The target was a ferritin-like diiron domain-containing protein from the Bacteroidota/Chlorobiota group.

Target sequence: MVAFSNASAVKLDTKVQTVANLKAAFEGESTASAKYAAYAKKAKKEGYSKVALLFEAASKSENIHATNHSAVLEQLGEVTPKVTPKFEVNSTKENLQDVIKGEGYEVSTMYPGFIKTSEEGKVTLATISFSYAYKTEQKHLALYKNALEQLNSGKENTLASLYFVCPTCGNTYDAKAPKRCGISMTPSERFITIK

Starting binder sequence: QEIPVTPEEADAIVDELWAASDDLFPLPLSDDPDSPDFVIAMKQNDGAVYVMEYKGGKLRFFDAQDPDKDVDIDELDETHRNAILNVIARSR

Folding the sequences together gives this model.
């Protein structure tokens, strides 16, 4: 349905789609935050304290992503959806496999598409919020793959015992933090310590 | 509207802004040569969000909700405005 020039109609449609994408991303990130907190508890129960710590850091990171998406929705005059997280908790090995699959999808498909749409609609705050999550999920994917590898090799104890989470973008650093976040340039003095 | 700023001044502005403000939201840097050198959203005290874009040696400001329309630097709240202007004044 087009009553305008093609450029105006495309921009309006992409703004509406970006709002829908923010809501979908908020639901996914809120669910992931709750799920990773549960995975951390399972890992502790199974004696994998280092994997538990990684899940705790990632849970905090996903909450930051959800909060950022919600703040953009609010700035756009939109309502944040209510979320009832639904997920299963299995063995820590299975849980790591699950998060690698989910993060892989977010990196390969979901966030690149959401970023493209928000750029077309010139919804700058959405592009920022999606880009923070996209860059962070690339970091998480690498951390989870390493964690699974070390767990499978009987070397879970070699994983980091300390994480730093950027409160602006959710970026996650194991063991050491740089002077500034590599995504948002946030000074490391502001990072959240997970230990 | 557009303020000429050297790369050295731009770098100092980012440092000064983070020293003064908790409400900065930079876009991750891009390797695309057509992209701005950086883009930073700045939440104002009244809840408005203004965006600072550095491209081609110039700063441009716009309202996050109306990106095709420039805003004047004087529309920024005092904290953000002063951080930017103080660097420019010191450098000239």
């Amino acid at each position: 349905m087009v009553a305008f020039s093609n450029a105006s109609a495309v921009k309006l449609d992409t703004k509406v789609q970006t709002v829908a994408n923010l809501k979908a991303a908020f639901e996914g990130e809120s669910t992931a935050s709750a799920k990773y907190a549960a995975y951390a508890k399972k890992a502790k129960k199974e004696g994998y304290s280092k994997v538990a710590l990684l899940f705790e850091a990632a849970s905090k990171s996903e909450n930051i992503h959800a909060t950022n998406h919600s703040a953009v929705l609010e700035q756009l005059g939109e309502v944040t959806p209510k979320v009832t997280p639904k997920f299963e908790v299995n063995s820590t090995k299975e849980n790591l496999q699950d998060v690698i699959k989910g993060e892989g999808y977010e990196v390969s498909t979901m966030y690149p598409g959401f970023i493209k749409t928000s750029e077309e609609g010139k919804v700058t705050l959405a592009t920022i919020s999606f880009s923070y999550a996209y860059k962070t999920e690339q970091k998480h994917l690498a951390l989870y793959k390493n964690a699974l590898e070390q767990l499978n090799s009987g070397k879970e104890n070699t994983l980091a015992s300390l994480y730093f989470v950027c409160p602006t973008c959710g970026n996650t650093y194991d063991a050491k933090a740089p002077k500034r976040c590599g995504i948002s340039m946030t000074p490391s003095e502001r990072f959240i310590t997970i230990k | 509207q557009e303020i000429p700023v050297t790369p050295e001044e731009a770098d100092a502005i980012v440092d000064e802004l983070w020293a003064a403000s908790d409400d900065l939201f930079p876009l991750p840097l891009s390797d695309d040569p057509d992209s701005p050198d950086f883009v930073i959203a700045m939440k104002q005290n009244d809840g408005a969000v203004y965006v600072m874009e550095y491209k081609g040696g110039k700063l441009r400001f716009f309202d996050a909700q109306d990106p095709d329309k420039d805003v004047d630097i004087d529309e920024l709240d005092e904290t953000h405005r002063n951080a930017i202007l103080n660097v420019i004044a010191r450098s000239r």

Every structure and binding outcome described here came from prediction, and nothing was measured experimentally.

## Design 1: p.Ala64Lys

The replacement p.Ala64Lys was predicted to bind far worse than the starting binder, the initial running best. Binder Ala64, in a loop, had rested against target Leu125, whereas the variant could not be placed reliably on the target. A long, charged side chain probably fitted poorly where a methyl group had met a hydrophobic surface.

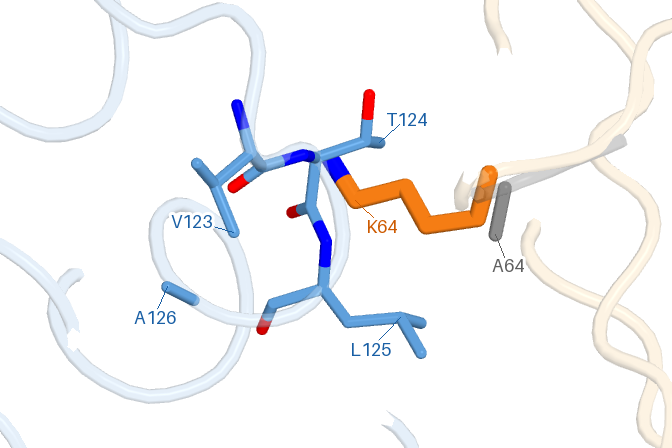
The p.Ala64Lys variant laid onto the earlier pose near target Thr124 and Leu125, with the old side chain gray, the new one orange and target residues blue. Here and below, any dashes link polar atoms that lie close in one sampled model; only those that persist from model to model count as bonds in the text.

## Design 2: p.Pro26Lys/p.Val49Thr

Together, p.Pro26Lys/p.Val49Thr scored far below the running best, and no dependable binding mode emerged. Pro26, in the binder's first strand, had made a backbone hydrogen bond to target Tyr132 and lain against Ser184 and Met185. Binder Val49, in the third strand, had touched target Gln75 and Leu125. Both replacements added polarity at packing sites, but this design could not separate their effects.

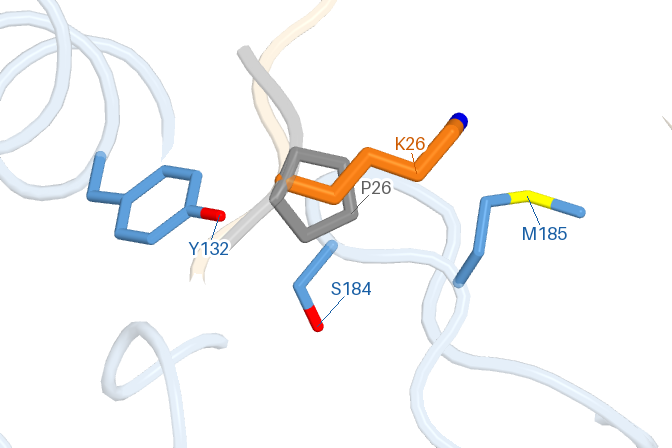
The p.Pro26Lys replacement beside target Tyr132, Ser184 and Met185.

## Design 3: p.Leu24Phe/p.Leu27Phe

With p.Leu24Phe/p.Leu27Phe, both in the first strand, the binder was expected to be weaker than the running best. Position 24 lost its marginal contact with target Thr168. Position 27, previously against target Ile128, now also reached Ser131, Tyr132, Lys135 and Ile183, while binder Phe38 met target Met185. The broader contact did not explain the decline, and neither ring could be blamed individually.

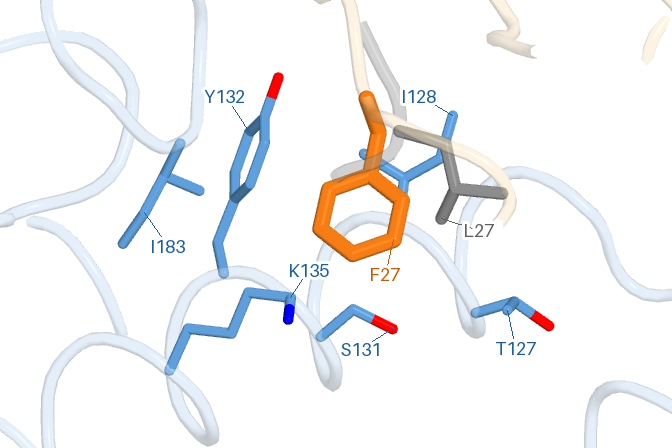
The p.Leu27Phe replacement among target Ile128, Ser131, Tyr132, Lys135 and Ile183.

## Design 4: p.Ala41Lys

The second-strand replacement p.Ala41Lys was computed to be unfavorable. The alanine had only grazed target Leu125 and Ile128; the lysine lay against Thr124, and the binder shifted. Binder Asp11 gained salt bridges to target Lys179 and Arg180, but the Gly47, Val49 and Asp68 contacts with target Gln75, Leu125 and Lys122, respectively, disappeared. The longer side chain may have levered this region away.

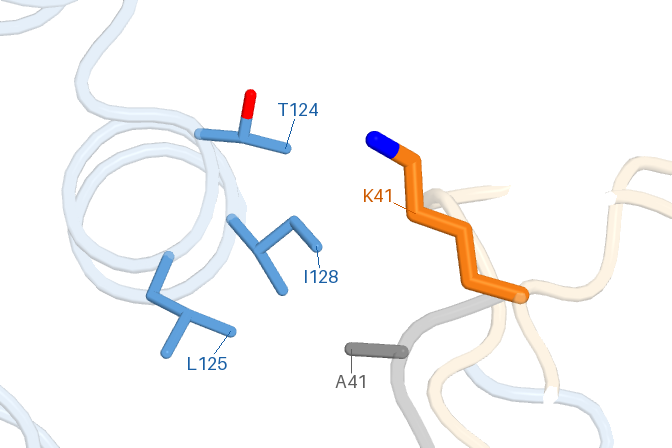
The p.Ala41Lys replacement near target Thr124, Leu125 and Ile128.

## Design 5: p.Gln65Asp

Predicted binding was essentially unchanged by p.Gln65Asp. The loop glutamine had hydrogen-bonded to the backbone of target Gln75, while the shorter aspartate merely brushed Gln75 and Leu76. Binder Trp18 and Pro26 also each lost an interaction with target Met185. These contacts appeared dispensable, but the running best was retained.

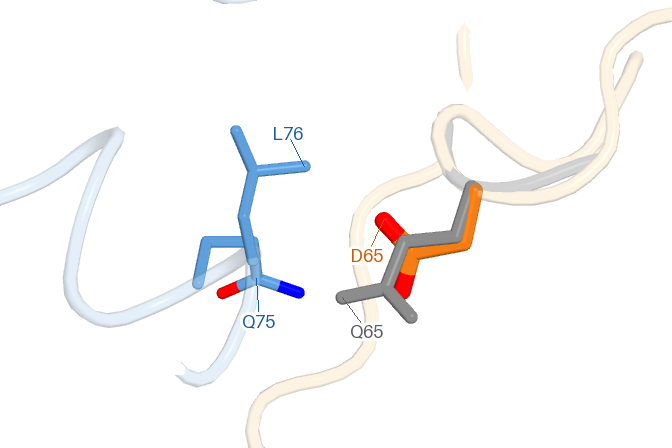
The p.Gln65Asp replacement next to target Gln75 and Leu76.

## Design 6: p.Trp18Asp/p.Asp68Ile

The pair p.Trp18Asp/p.Asp68Ile was expected to be a much weaker binder and yielded no credible pose. Trp18, in the binder's first helix, had covered target Met185, Thr186, Pro187 and Arg190, with hydrogen bonds to Met185 and Arg190. Loop residue Asp68 had formed salt bridges with target Lys11 and Lys122. Losing either the broad aromatic surface or the complementary charge could have been responsible.

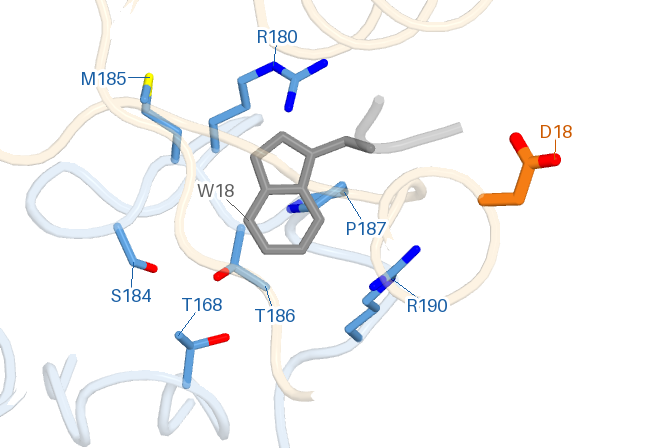
The p.Trp18Asp replacement, laid onto the earlier pose, near target Met185, Thr186, Pro187 and Arg190.

## Design 7: p.Phe25Pro

On its own, p.Phe25Pro scored far below the running best. Binder Phe25 had leaned on target Thr168, and with proline the model found no reliable complex. Proline removes both the aromatic ring and the backbone amide hydrogen, so lost packing and distortion of the first strand were both plausible causes.

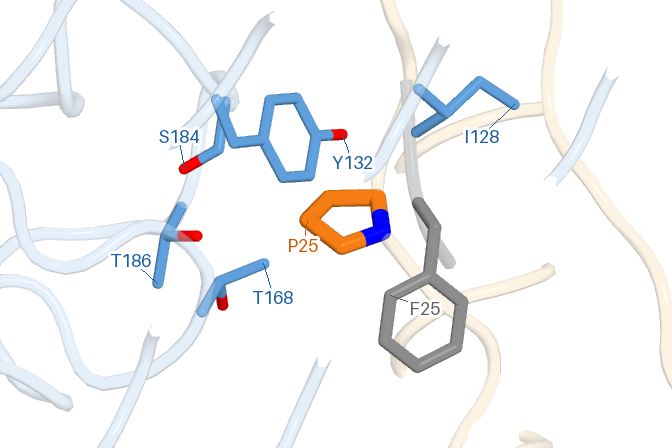
The p.Phe25Pro replacement near target Tyr132, Thr168 and Ser184.

## Design 8: p.Pro26Lys

Tested alone, p.Pro26Lys was predicted to bind worse than the running best. The lysine preserved the backbone hydrogen bond to target Tyr132 and the packing against Ser184 and Met185, although binder Pro28 lost target Ile183. A long, charged side chain may have been awkward here. The milder decline than in design 2 suggested that p.Val49Thr had added to that earlier loss.

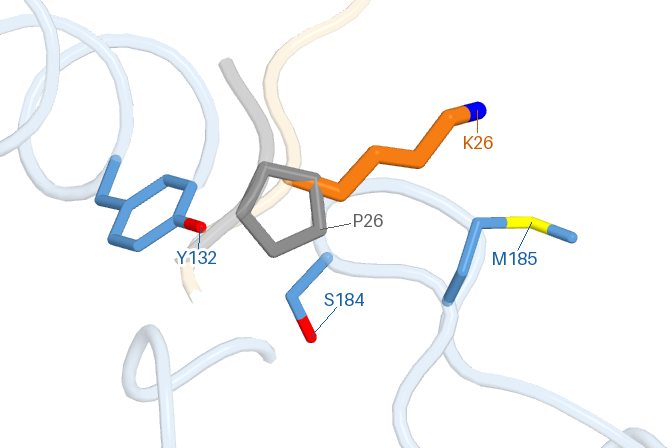
The single p.Pro26Lys replacement with target Tyr132, Ser184 and Met185.

## Design 9: p.Leu27Met/p.Phe38Met

The combination p.Leu27Met/p.Phe38Met was computed to be favorable and became the running best. Binder Met27 kept the contact with target Ile128 and added Thr127, perhaps because an unbranched, flexible side chain followed the helix surface more easily. Position 38, in the second strand, had no persistent target contact before or after. An indirect effect from it remained possible, so the gain belonged to the pair.

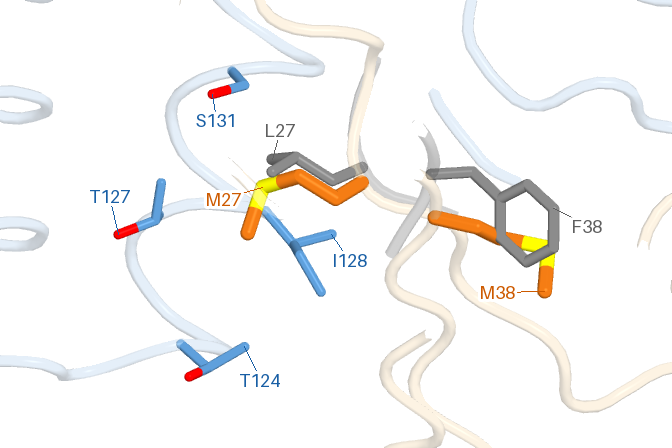
The p.Leu27Met/p.Phe38Met design near target Thr127 and Ile128.

## Design 10: p.Ala41Gln

Introducing p.Ala41Gln gave a design predicted to bind much worse than the new running best. Gln41 pressed on target Ile128, which the alanine had scarcely reached. Binder Asp11 and Val14 gained contacts with target Arg180, but Trp18, Met27 and Val49 lost their packing on target Met185, Thr127 and Gln75, respectively. Since neutral glutamine and charged lysine both fared poorly, size seemed a likelier problem than charge.

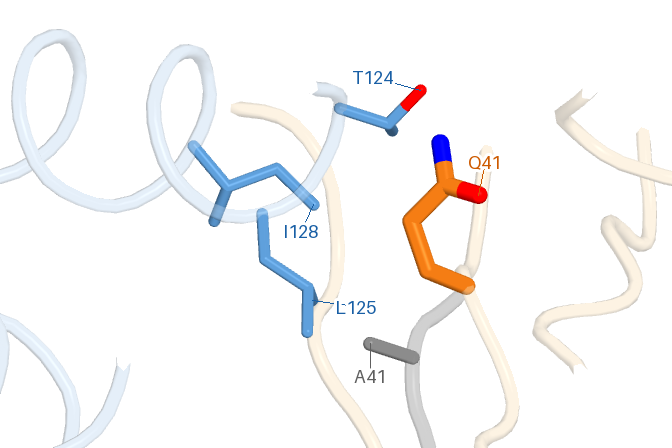
The p.Ala41Gln replacement beside target Thr124, Leu125 and Ile128.

## Design 11: p.Ser21Asp/p.Leu24Ser

The design p.Ser21Asp/p.Leu24Ser scored about level with the running best and was not kept. Loop position 21 lost its backbone hydrogen bond to target Arg190, and position 24 still only skimmed Thr168. Binder Pro28 withdrew from target Ser131, Tyr132 and Lys135. New contacts, from binder Asp11, Met27 and Val39 to target Arg180, Ser131 and Ile128, respectively, may have compensated.

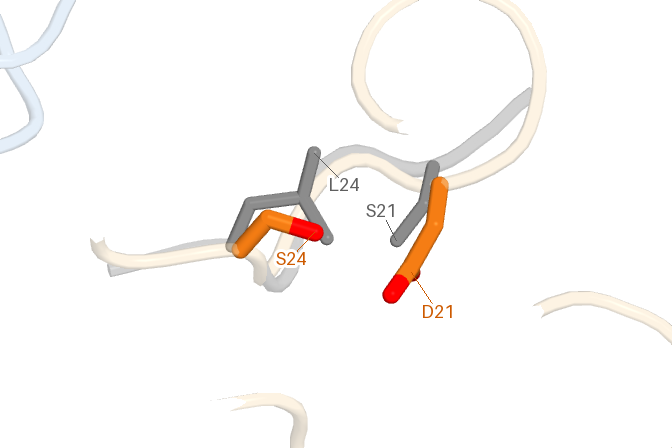
The p.Ser21Asp/p.Leu24Ser replacements, with no target residue close enough to be drawn.

## Design 12: p.Phe25Tyr

The replacement p.Phe25Tyr was computed to be neutral and was set aside. Tyrosine rested on target Thr168 just as phenylalanine had. Unlike proline, it preserved the ring and an ordinary backbone, and its hydroxyl brought no evident benefit.

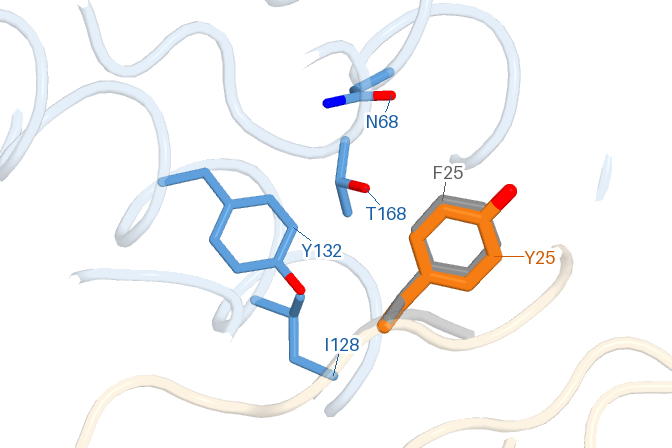
The p.Phe25Tyr replacement near target Asn68, Ile128, Tyr132 and Thr168.

## Design 13: p.Asp22Tyr

A stronger binder was expected from p.Asp22Tyr, which became the running best. At this loop position, a salt bridge with target Arg190 gave way to packing against the same residue. Exposed salt bridges often contribute little because water competes for both charges, whereas an aromatic ring can lie along an arginine side chain. That difference may have accounted for the gain.

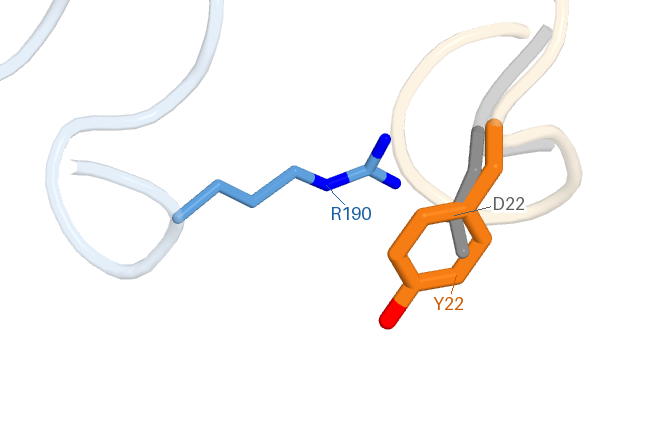
The p.Asp22Tyr replacement beside target Arg190.

## Design 14: p.Val14Ile

With p.Val14Ile, the binder was predicted to bind about as well as the running best, which therefore stood. Both residues packed against target Met185 from the first helix. The site apparently accommodated an extra methylene group without rewarding it.

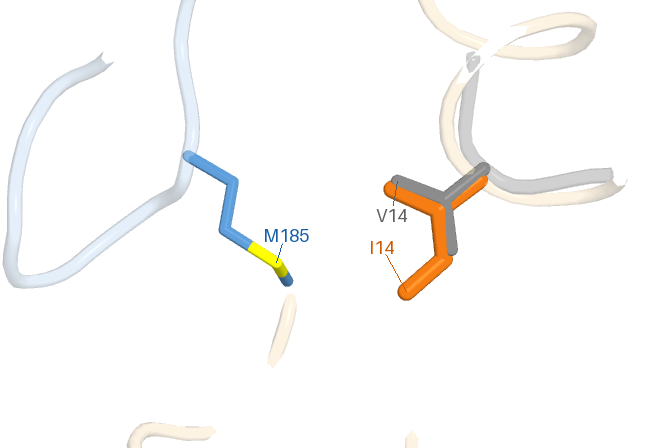
The p.Val14Ile replacement next to target Met185.

## Design 15: p.Ser21Gly/p.Val51Glu

The double replacement p.Ser21Gly/p.Val51Glu scored below the running best. Gly21 lost the backbone hydrogen bond to target Arg190, while Glu51, in the third strand, still touched target Thr124. Binder Tyr22 also left Arg190, and Asp68 lost its salt bridge to target Lys11. Because the same hydrogen bond had been lost without penalty in design 11, a looser loop or a charge at a packing site seemed more likely explanations, though neither was isolated.

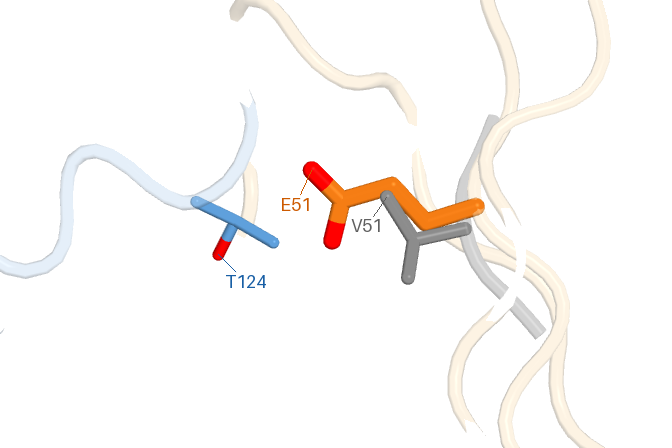
The p.Val51Glu replacement beside target Thr124.

## Design 16: p.Pro26Gly

The replacement p.Pro26Gly was predicted to bind better and was carried forward as the running best. Gly26 kept the backbone hydrogen bond to target Tyr132 and exchanged packing on Ser184 for a hydrogen bond between the two backbones. Glycine has the amide hydrogen that proline lacks, but so does lysine, so the absence of a side chain probably also mattered by allowing a close approach.

Binder Asp11 and Val14 engaged target Arg180. Meanwhile, Trp18 lost its hydrogen bond to target Met185, and Met27 and Pro28 left target Thr127 and Ser131, respectively.

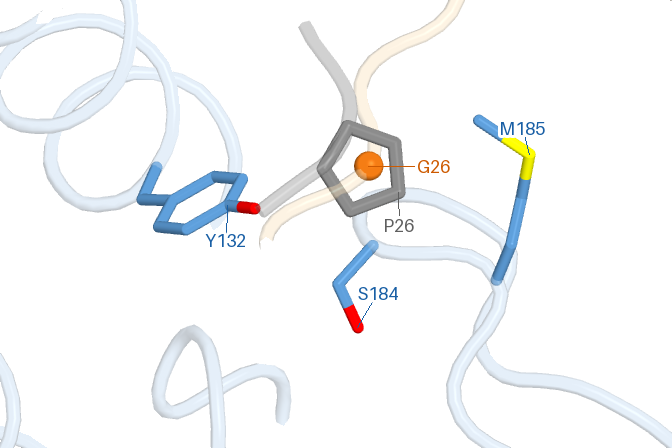
The p.Pro26Gly replacement with target Tyr132, Ser184 and Met185.

## Design 17: p.Met38Tyr

The replacement p.Met38Tyr scored about the same as the running best and was not adopted. Binder Met38 had by now come to rest on target Met185, and tyrosine did likewise. Binder Pro28 also reached Met185, and Asp68 regained its salt bridge to target Lys11, without any clear predicted benefit.

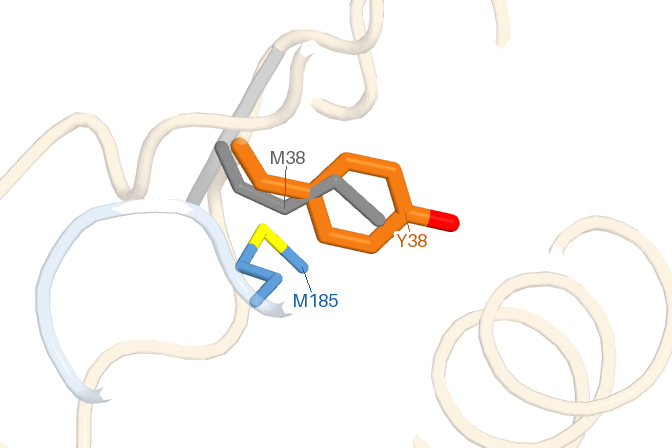
The p.Met38Tyr replacement beside target Met185.

## The final binder and the target's preferences

The best design overall was design 16, carrying p.Asp22Tyr/p.Pro26Gly/p.Leu27Met/p.Phe38Met. It was predicted to bind far better than the starting binder, with a confidently modelled interface.

Final binder sequence: QEIPVTPEEADAIVDELWAASYDLFGMPLSDDPDSPDMVIAMKQNDGAVYVMEYKGGKLRFFDAQDPDKDVDIDELDETHRNAILNVIARSR

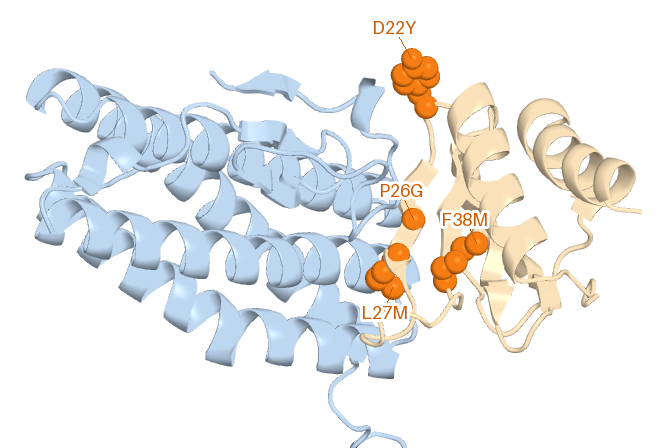
The final complex, with the target pale blue, the binder pale orange and the side chains that differ from the start as orange spheres.

Along the target segment from Arg180 to Arg190, the predictions favored hydrophobic packing supported by hydrogen bonds. Binder Val14, Trp18 and Met38 gathered around target Met185, with isoleucine tolerated at position 14 and tyrosine at 38. Target Arg190 was better served by tyrosine than by aspartate at binder position 22. Binder Asp11 and Asp15 paired with target Arg180, although the Asp11 bridge also appeared in poorer designs and did not ensure a gain.

In the binder's first strand, the predictions favored an aromatic residue at 25 against target Thr168, and glycine at 26 for backbone bonding to Tyr132 and Ser184. Methionine at 27, against target Ile128, was favored in combination with Met38. Around target Thr124 and Leu125, the best design retained small or hydrophobic residues, namely Ala41, Val49, Val51, Phe62 and Ala64, while binder Asp31 and Asp68 met target Lys135 and Lys122, respectively.

The clearest replacements to avoid were proline at 25, lysine at 26 or 64, and long polar side chains at 41. Removing Trp18 or Asp68, making positions 49 or 51 polar, and placing phenylalanine at 24 or 27 were also suspect, but were tested only in pairs. Overall, the predictions favored a close fit of backbone and nonpolar surfaces over simply adding contacts.